Interviewer: How does the starting design sit against its target, the FAD assembly factor SdhE from Pseudomonadota?

The target: MTGDAELETRRKRLLYRSVYRGNKENDILLGQFAQAHIEGFGALELDQYERLLNTSDNDIFDWITGKADVPPEADTPVLRQLLAFKVRF

The starting nanobody, numbered sequentially: EVKLVESGGGLVQPGGSLRLSCAASGSDSRLYLMGWYRQTPGKQRDLVADITSSGSTEYGDSVKGRFTISRDNTKNTVYLQMNSLKPEDTAVYYCYGRRGVFNEYWGQGTQVTVSS

Here is the predicted structure of the unmutated complex.
Amino acid sequence: MTGDAELETRRKRLLYRSVYRGNKENDILLGQFAQAHIEGFGALELDQYERLLNTSDNDIFDWITGKADVPPEADTPVLRQLLAFKVRF
Amino acid sequence: EVKLVESGGGLVQPGGSLRLSCAASGSDSRLYLMGWYRQTPGKQRDLVADITSSGSTEYGDSVKGRFTISRDNTKNTVYLQMNSLKPEDTAVYYCYGRRGVFNEYWGQGTQVTVSS
């Protein structure tokens, strides 16, 4: 599998993971965000996004609602983009 | 509910400096993102600068190197130091903040005028 094909396979997998997490608010936000941004992600952004998706749903929910502070180690450019994203409901 | 209150605007000569402040007050006024947008008549609001609670910053291209954003998390206050001001910087400056995705706040705006 070539590097471009590997990146595209990874984008499809992470898009799937964004939509099917089982938390309504996270699914809507992450699904819309991934649909809008993931085709523009290179390897670095995919690494940051995969780390975010490996984070518990409770932590993500607490950050997107502002219930908990984002720790410095999680404050990546991809997370900043997510928290600035204008979701449609 | 969070309220954003700006201060520090005014009239200044080209090459001069101003410092804007914006304080967040109200229940649970801790914000992840705070910053500034500016607007001239007939145009959309443009990002000037923003800063996260961990100190990560972003600047609009036209202000890089001249403006510096900072924040004091203990006071829930963001500051914008504007140096080497140009007539093109004349605008209404709006404080902006987000607690998370769903909680977006705007200040009332403060006028900055750069003119001889």

Designer: CDR1 meets SdhE's Asp69, Val70 and Asp75, while CDR2 holds its Asp75 and Arg80. CDR3 covers the target's helical Ile64 and Leu83 and reaches Lys86. All structures and binding outcomes here are computed, not measured.

Interviewer: R30S removes CDR1's salt bridge to SdhE's Asp69. Is this variant worse at binding?

Designer: Yes, it is predicted to be worse, with no reliable pose. Serine probably lacks the reach and charge to hold an acidic partner.

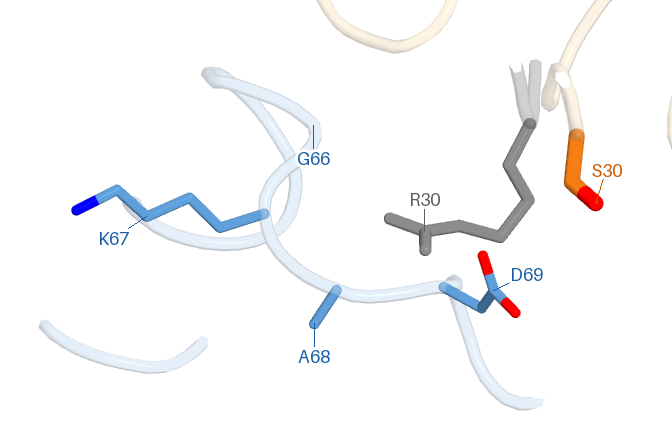
R30S near the target's Lys67 and Asp69, with the old side chain gray, the new one orange and target residues blue. Each close-up shows one of several predicted models, with close polar atoms joined by dashes; the discussion ignores those that don't recur across predictions.

Interviewer: In T52N+G100V+F102H, Thr52 hydrogen-bonds to the target's Asp75, Gly100 grazes Trp63, and Phe102 rests on Ile64, Thr65 and Phe89. What's the verdict?

Designer: Unfavorable: weaker predicted binding. Placement is uncertain, and no substitution can be singled out, though histidine may be too polar for that patch.

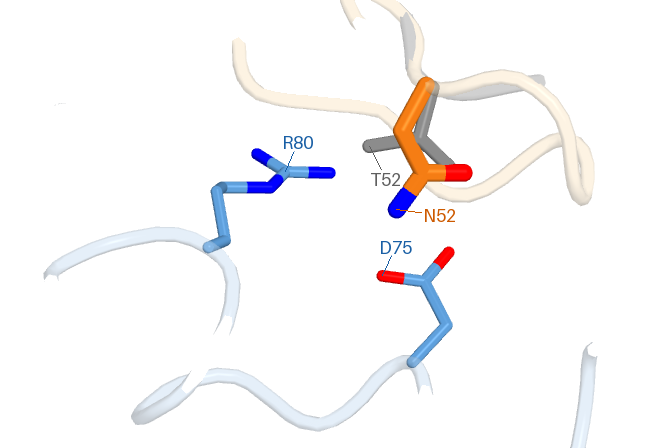
T52N overlaid on the earlier pose, near the target's Asp75 and Arg80.

Interviewer: Y32I+D50T+E58R replaces a tyrosine touching SdhE's Val70, Asp75 and Leu83, plus both acids paired with Arg80. Would that be a step backward?

Designer: Yes, predicted binding worsens, without a dependable pose. Facing Arg80 with another arginine instead of two acids plausibly contributes.

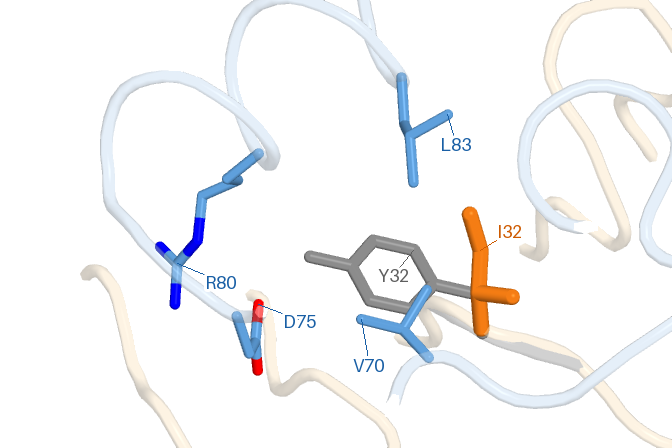
Y32I overlaid on the earlier pose, among the target's Val70, Asp75, Arg80 and Leu83.

Interviewer: Arg98 in CDR3 hydrogen-bonds to the backbone of SdhE's Leu83, touches Ala84 and lies near Lys86. Does R98L compromise recognition?

Designer: No, predicted recognition improves, making this the incumbent. Leucine nestles against Leu83 and Ala84, although the binder's Phe102 leaves Ile64. Relieving repulsion from Lys86 probably outweighs the lost hydrogen bond.

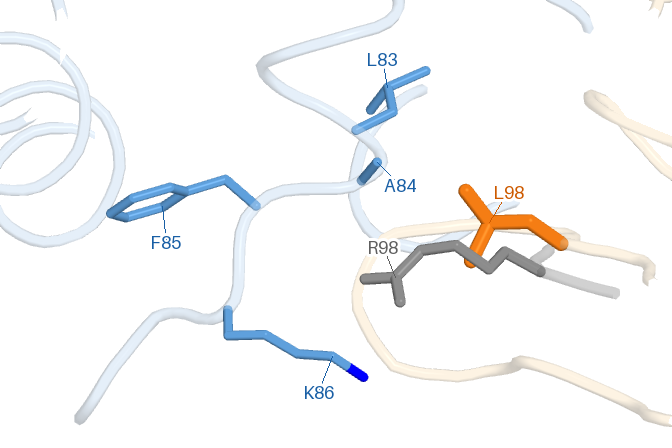
R98L beside the target's Leu83, Ala84 and Lys86.

Interviewer: D50W+E104Q removes salt bridges to the target's Arg80 and Lys86. Which binds more tightly, variant or incumbent?

Designer: The incumbent, by a wide predicted margin. The variant has no trustworthy pose; lost charge pairing or tryptophan's bulk could be responsible.

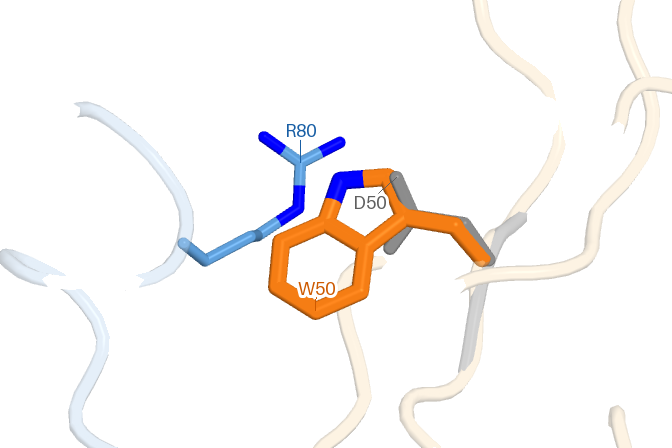
D50W overlaid on the earlier pose, near the target's Arg80.

Interviewer: Ser56 in CDR2 now only brushes SdhE's Asp75. What does S56D do to the complex's strength?

Designer: It weakens it greatly in the model, leaving the pose uncertain. Aspartate may repel Asp75.

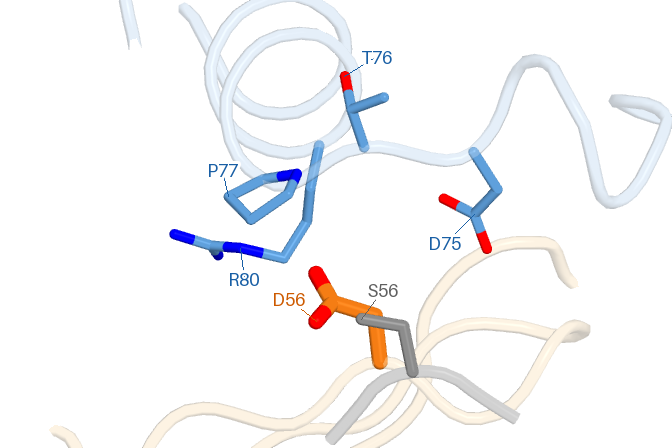
S56D near the target's Asp75, Thr76, Pro77 and Arg80.

Interviewer: Ser54 touches the target's Pro72 and hydrogen-bonds to Asp75. Is S54G worse at binding?

Designer: Yes, it is predicted to be worse, with no clear placement. Glycine offers no side-chain contact and may loosen CDR2.

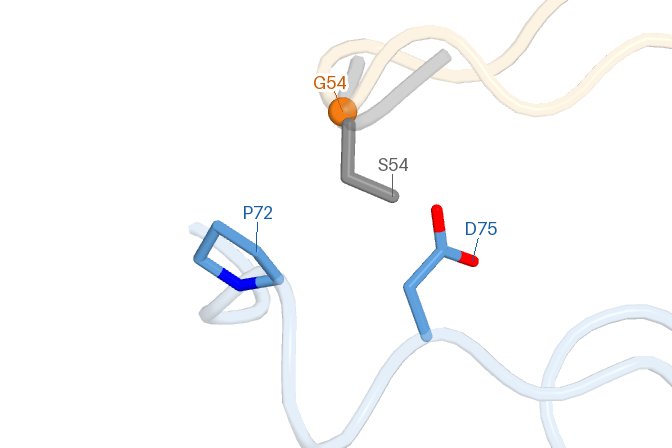
S54G beside the target's Pro72 and Asp75.

Interviewer: In S29N+V101A, the binder's Ser29 has no lasting contact, while Val101 touches SdhE's Ile64 and Leu83 and bonds to Ile64's backbone. Your verdict?

Designer: Favorable: stronger predicted binding, so both carry forward. Ala101 keeps the backbone bond and meets the target's Leu29 and Leu83, while Phe102 gains Glu25, Ile64 and Val87. The smaller residue may let CDR3 settle closer, though Asn29, still without steady contacts, could contribute.

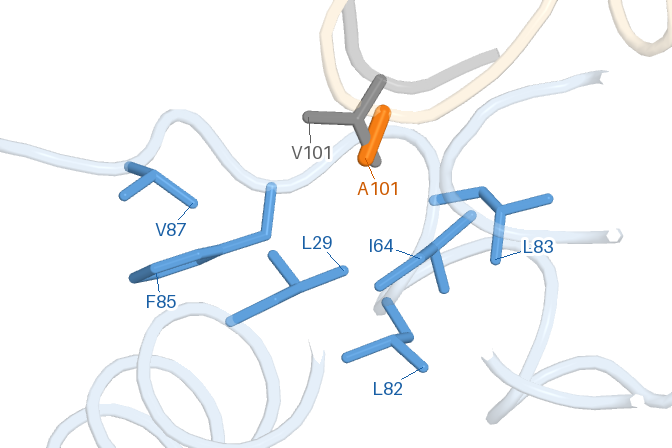
V101A among the target's Leu29, Ile64, Leu83 and Val87.

Interviewer: D28F+F102L changes an aspartate without steady contacts and the ring lying on SdhE's Glu25, Ile64, Val87 and Phe89. A step backward?

Designer: Yes, predicted binding worsens sharply. Phe28 finds no partner, Leu102 retains only Phe89, and the binder's Arg99 leaves Gly66. Reduced CDR3 packing may explain part of it.

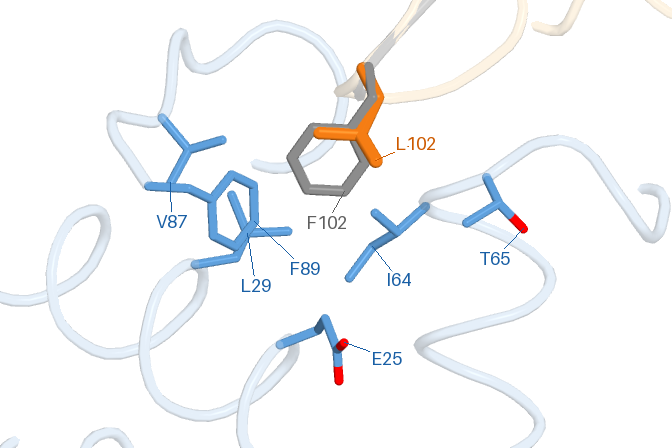
F102L near the target's Glu25, Ile64, Val87 and Phe89.

Interviewer: Ser53 scarcely reaches the target's Val70. Does S53D compromise recognition?

Designer: Yes, in the prediction. Asp53 pairs with Arg80, but the pose shifts. The binder's Arg30 loses Asp69 and approaches Arg80, Asp28 nears Asp69, and Tyr32 trades Val70 and its Asp75 bond for Ala84. These costs apparently exceed the gain.

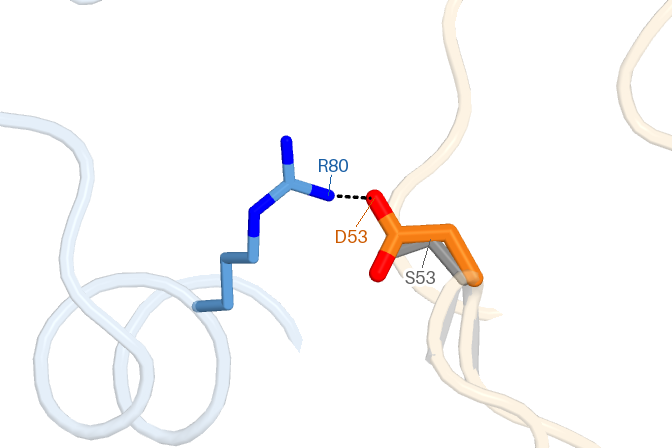
S53D near the target's Arg80, with the old binder laid onto the new pose.

Interviewer: Take F102L alone, replacing the ring on SdhE's Glu25, Ile64, Val87 and Phe89. Which binds more tightly?

Designer: The incumbent, according to the model. Leucine only skims Ile64, Thr65 and Val87, so in this setting it seems to fill the patch less well.

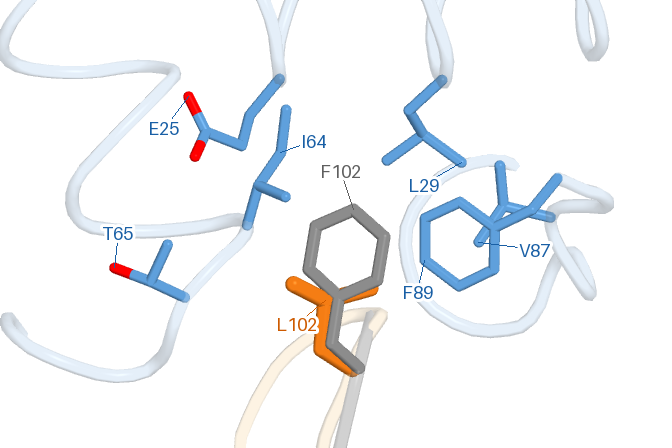
F102L beside the target's Ile64, Thr65, Val87 and Phe89.

Interviewer: Glu58 forms a salt bridge with the target's Arg80. What does E58D do to the complex's strength?

Designer: Nothing notable is predicted, and the incumbent stays. The bridge survives, suggesting charge matters more than length here.

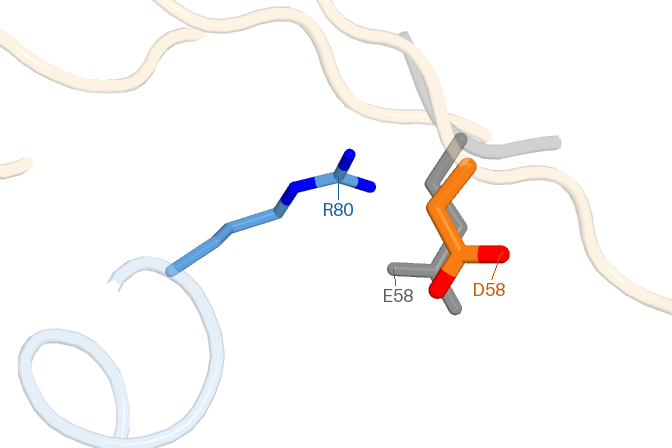
E58D beside the target's Arg80.

Interviewer: In Y32W+L33I, Tyr32 touches SdhE's Val70, Arg80 and Leu83 and hydrogen-bonds to Asp75; Leu33 grazes Arg80. Is this variant worse?

Designer: Yes, far worse in the prediction. Trp32 adds Leu79 but loses Asp75, and Ile33 has no steady contact. The binder's Ser54 and Phe102 also lose packing, so tryptophan's bulk may disturb the wider fit.

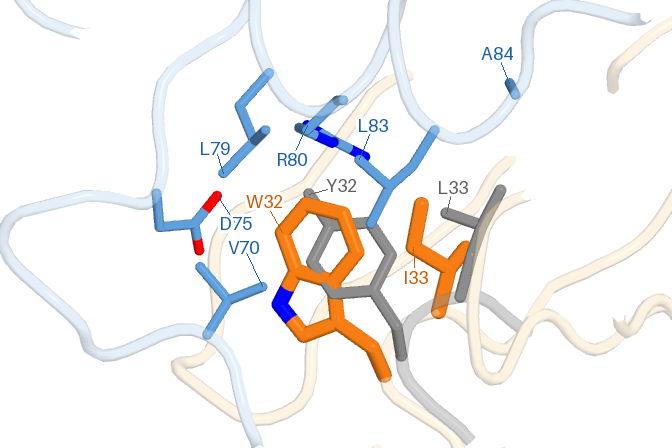
Y32W+L33I near the target's Val70, Asp75, Leu79, Arg80 and Leu83.

Interviewer: In Y96D+L98Y+E104W, Tyr96 brushes the target's Lys86, Leu98 rests on Ala84, and Glu104 pairs with Lys86. What's the verdict?

Designer: Unfavorable: much weaker predicted binding and no credible pose. Two new rings might crowd CDR3 while its salt bridge disappears, but the effects can't be separated.

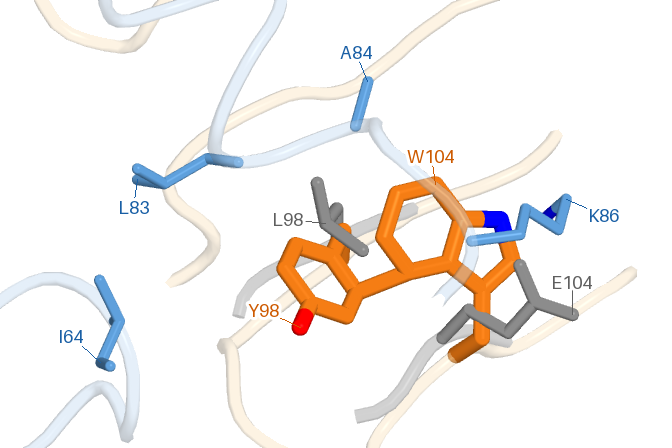
L98Y+E104W overlaid on the earlier pose, near the target's Leu83, Ala84 and Lys86.

Interviewer: S53L+S56I+F102L replaces serines skimming SdhE's Val70 and Asp75, and the ring on Glu25, Ile64, Val87 and Phe89. A step backward?

Designer: No, a predicted step forward, and all three are kept. Ile56 lies against Asp75, Thr76 and Pro77, while Leu53 has no lasting partner. Leu102 touches Ile64 and Phe89 and bonds to Ile64's backbone. Tyr32 gains a bond to Arg80's backbone, although Glu58 loses its bridge. Since F102L alone fared worse, the CDR2 changes probably compensate or help leucine fit.

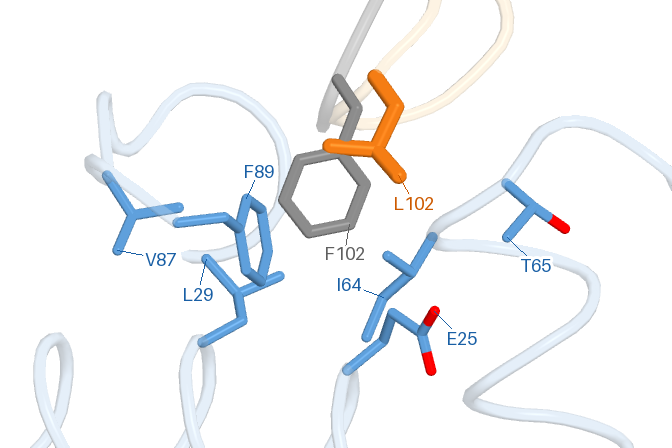
F102L among the target's Glu25, Leu29, Ile64 and Phe89.

Interviewer: Leu33 lightly touches the target's Arg80 and Ala84. Does L33H compromise recognition?

Designer: Yes, severely in the model. Histidine bonds to Arg80's backbone and presses against Arg80, Leu83 and Ala84. However, the binder's Tyr32 loses its bond to that backbone, Thr52 its Asp75 packing, and Tyr96 a bond to Lys86. The new contacts seem to come at their expense.

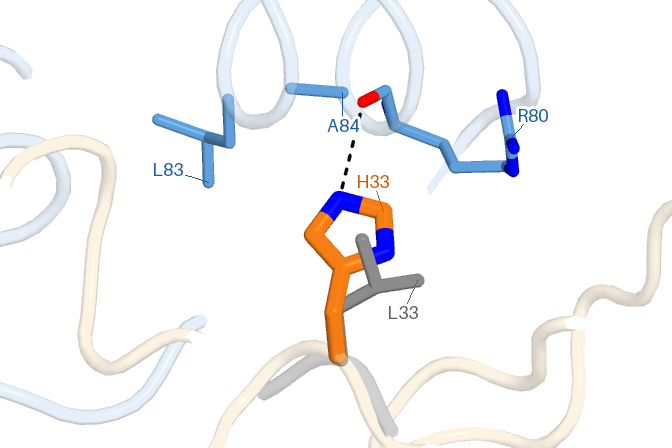
L33H beside the target's Arg80, Leu83 and Ala84.

Interviewer: S54D replaces the serine touching SdhE's Pro72 and bonded to Asp75. Which binds more tightly, variant or incumbent?

Designer: The variant is predicted to, so it takes over. The pose shifts and Asp54 forms a salt bridge with Arg80. The binder's Tyr32 loses Val70 and its Asp75 bond, and like charges approach, much as with S53D. Here, though, Arg30 exchanges Asp69 for a bridge to Asp75, which may explain the difference.

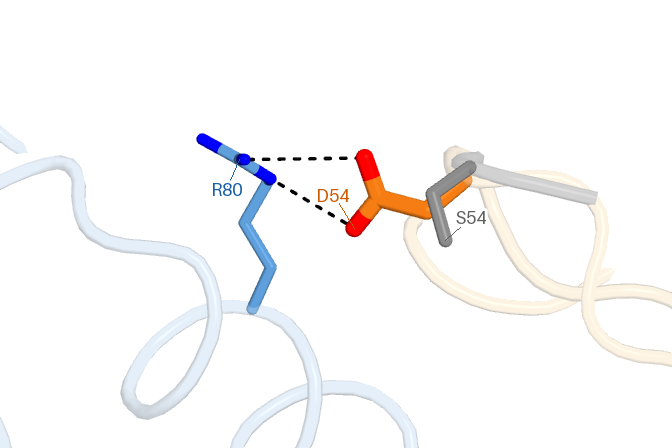
S54D near the target's Arg80, with the old binder laid onto the new pose.

Interviewer: Which design is best overall?

Designer: The one carrying S29N+S53L+S54D+S56I+R98L+V101A+F102L, with a confidently modelled interface and far better predicted binding than the start.

Its sequence: EVKLVESGGGLVQPGGSLRLSCAASGSDNRLYLMGWYRQTPGKQRDLVADITLDGITEYGDSVKGRFTISRDNTKNTVYLQMNSLKPEDTAVYYCYGLRGALNEYWGQGTQVTVSS

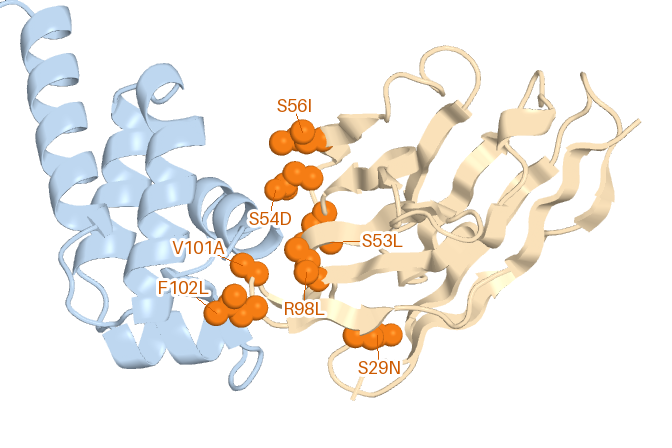
The final complex, with the target pale blue, the binder pale orange and side chains that differ from the start as orange spheres.

Interviewer: What does SdhE want from a binder?

Designer: The predictions favor nonpolar packing flanked by complementary charges. The binder's Tyr32 and Leu98 cover SdhE's Leu83 and Ala84. A small residue at 101 and a hydrophobic one at 102 fit its Leu29, Ile64 and Phe89 patch, both bonding to Ile64's backbone; whether leucine serves at 102 depends on context. In the final pose, the binder's Asp54 pairs with Arg80, Asp50 and Glu58 with Lys86, Arg30 with Asp75, and Arg99 with Asp69.

The predictions argue against serine at binder position 30, histidine at 33, aspartate at 53 or 56, glycine at 54 and arginine at 98. Combinations that strip several acids or introduce tryptophan also fare poorly. A new contact seems to help only when the rest of the interface can accommodate it.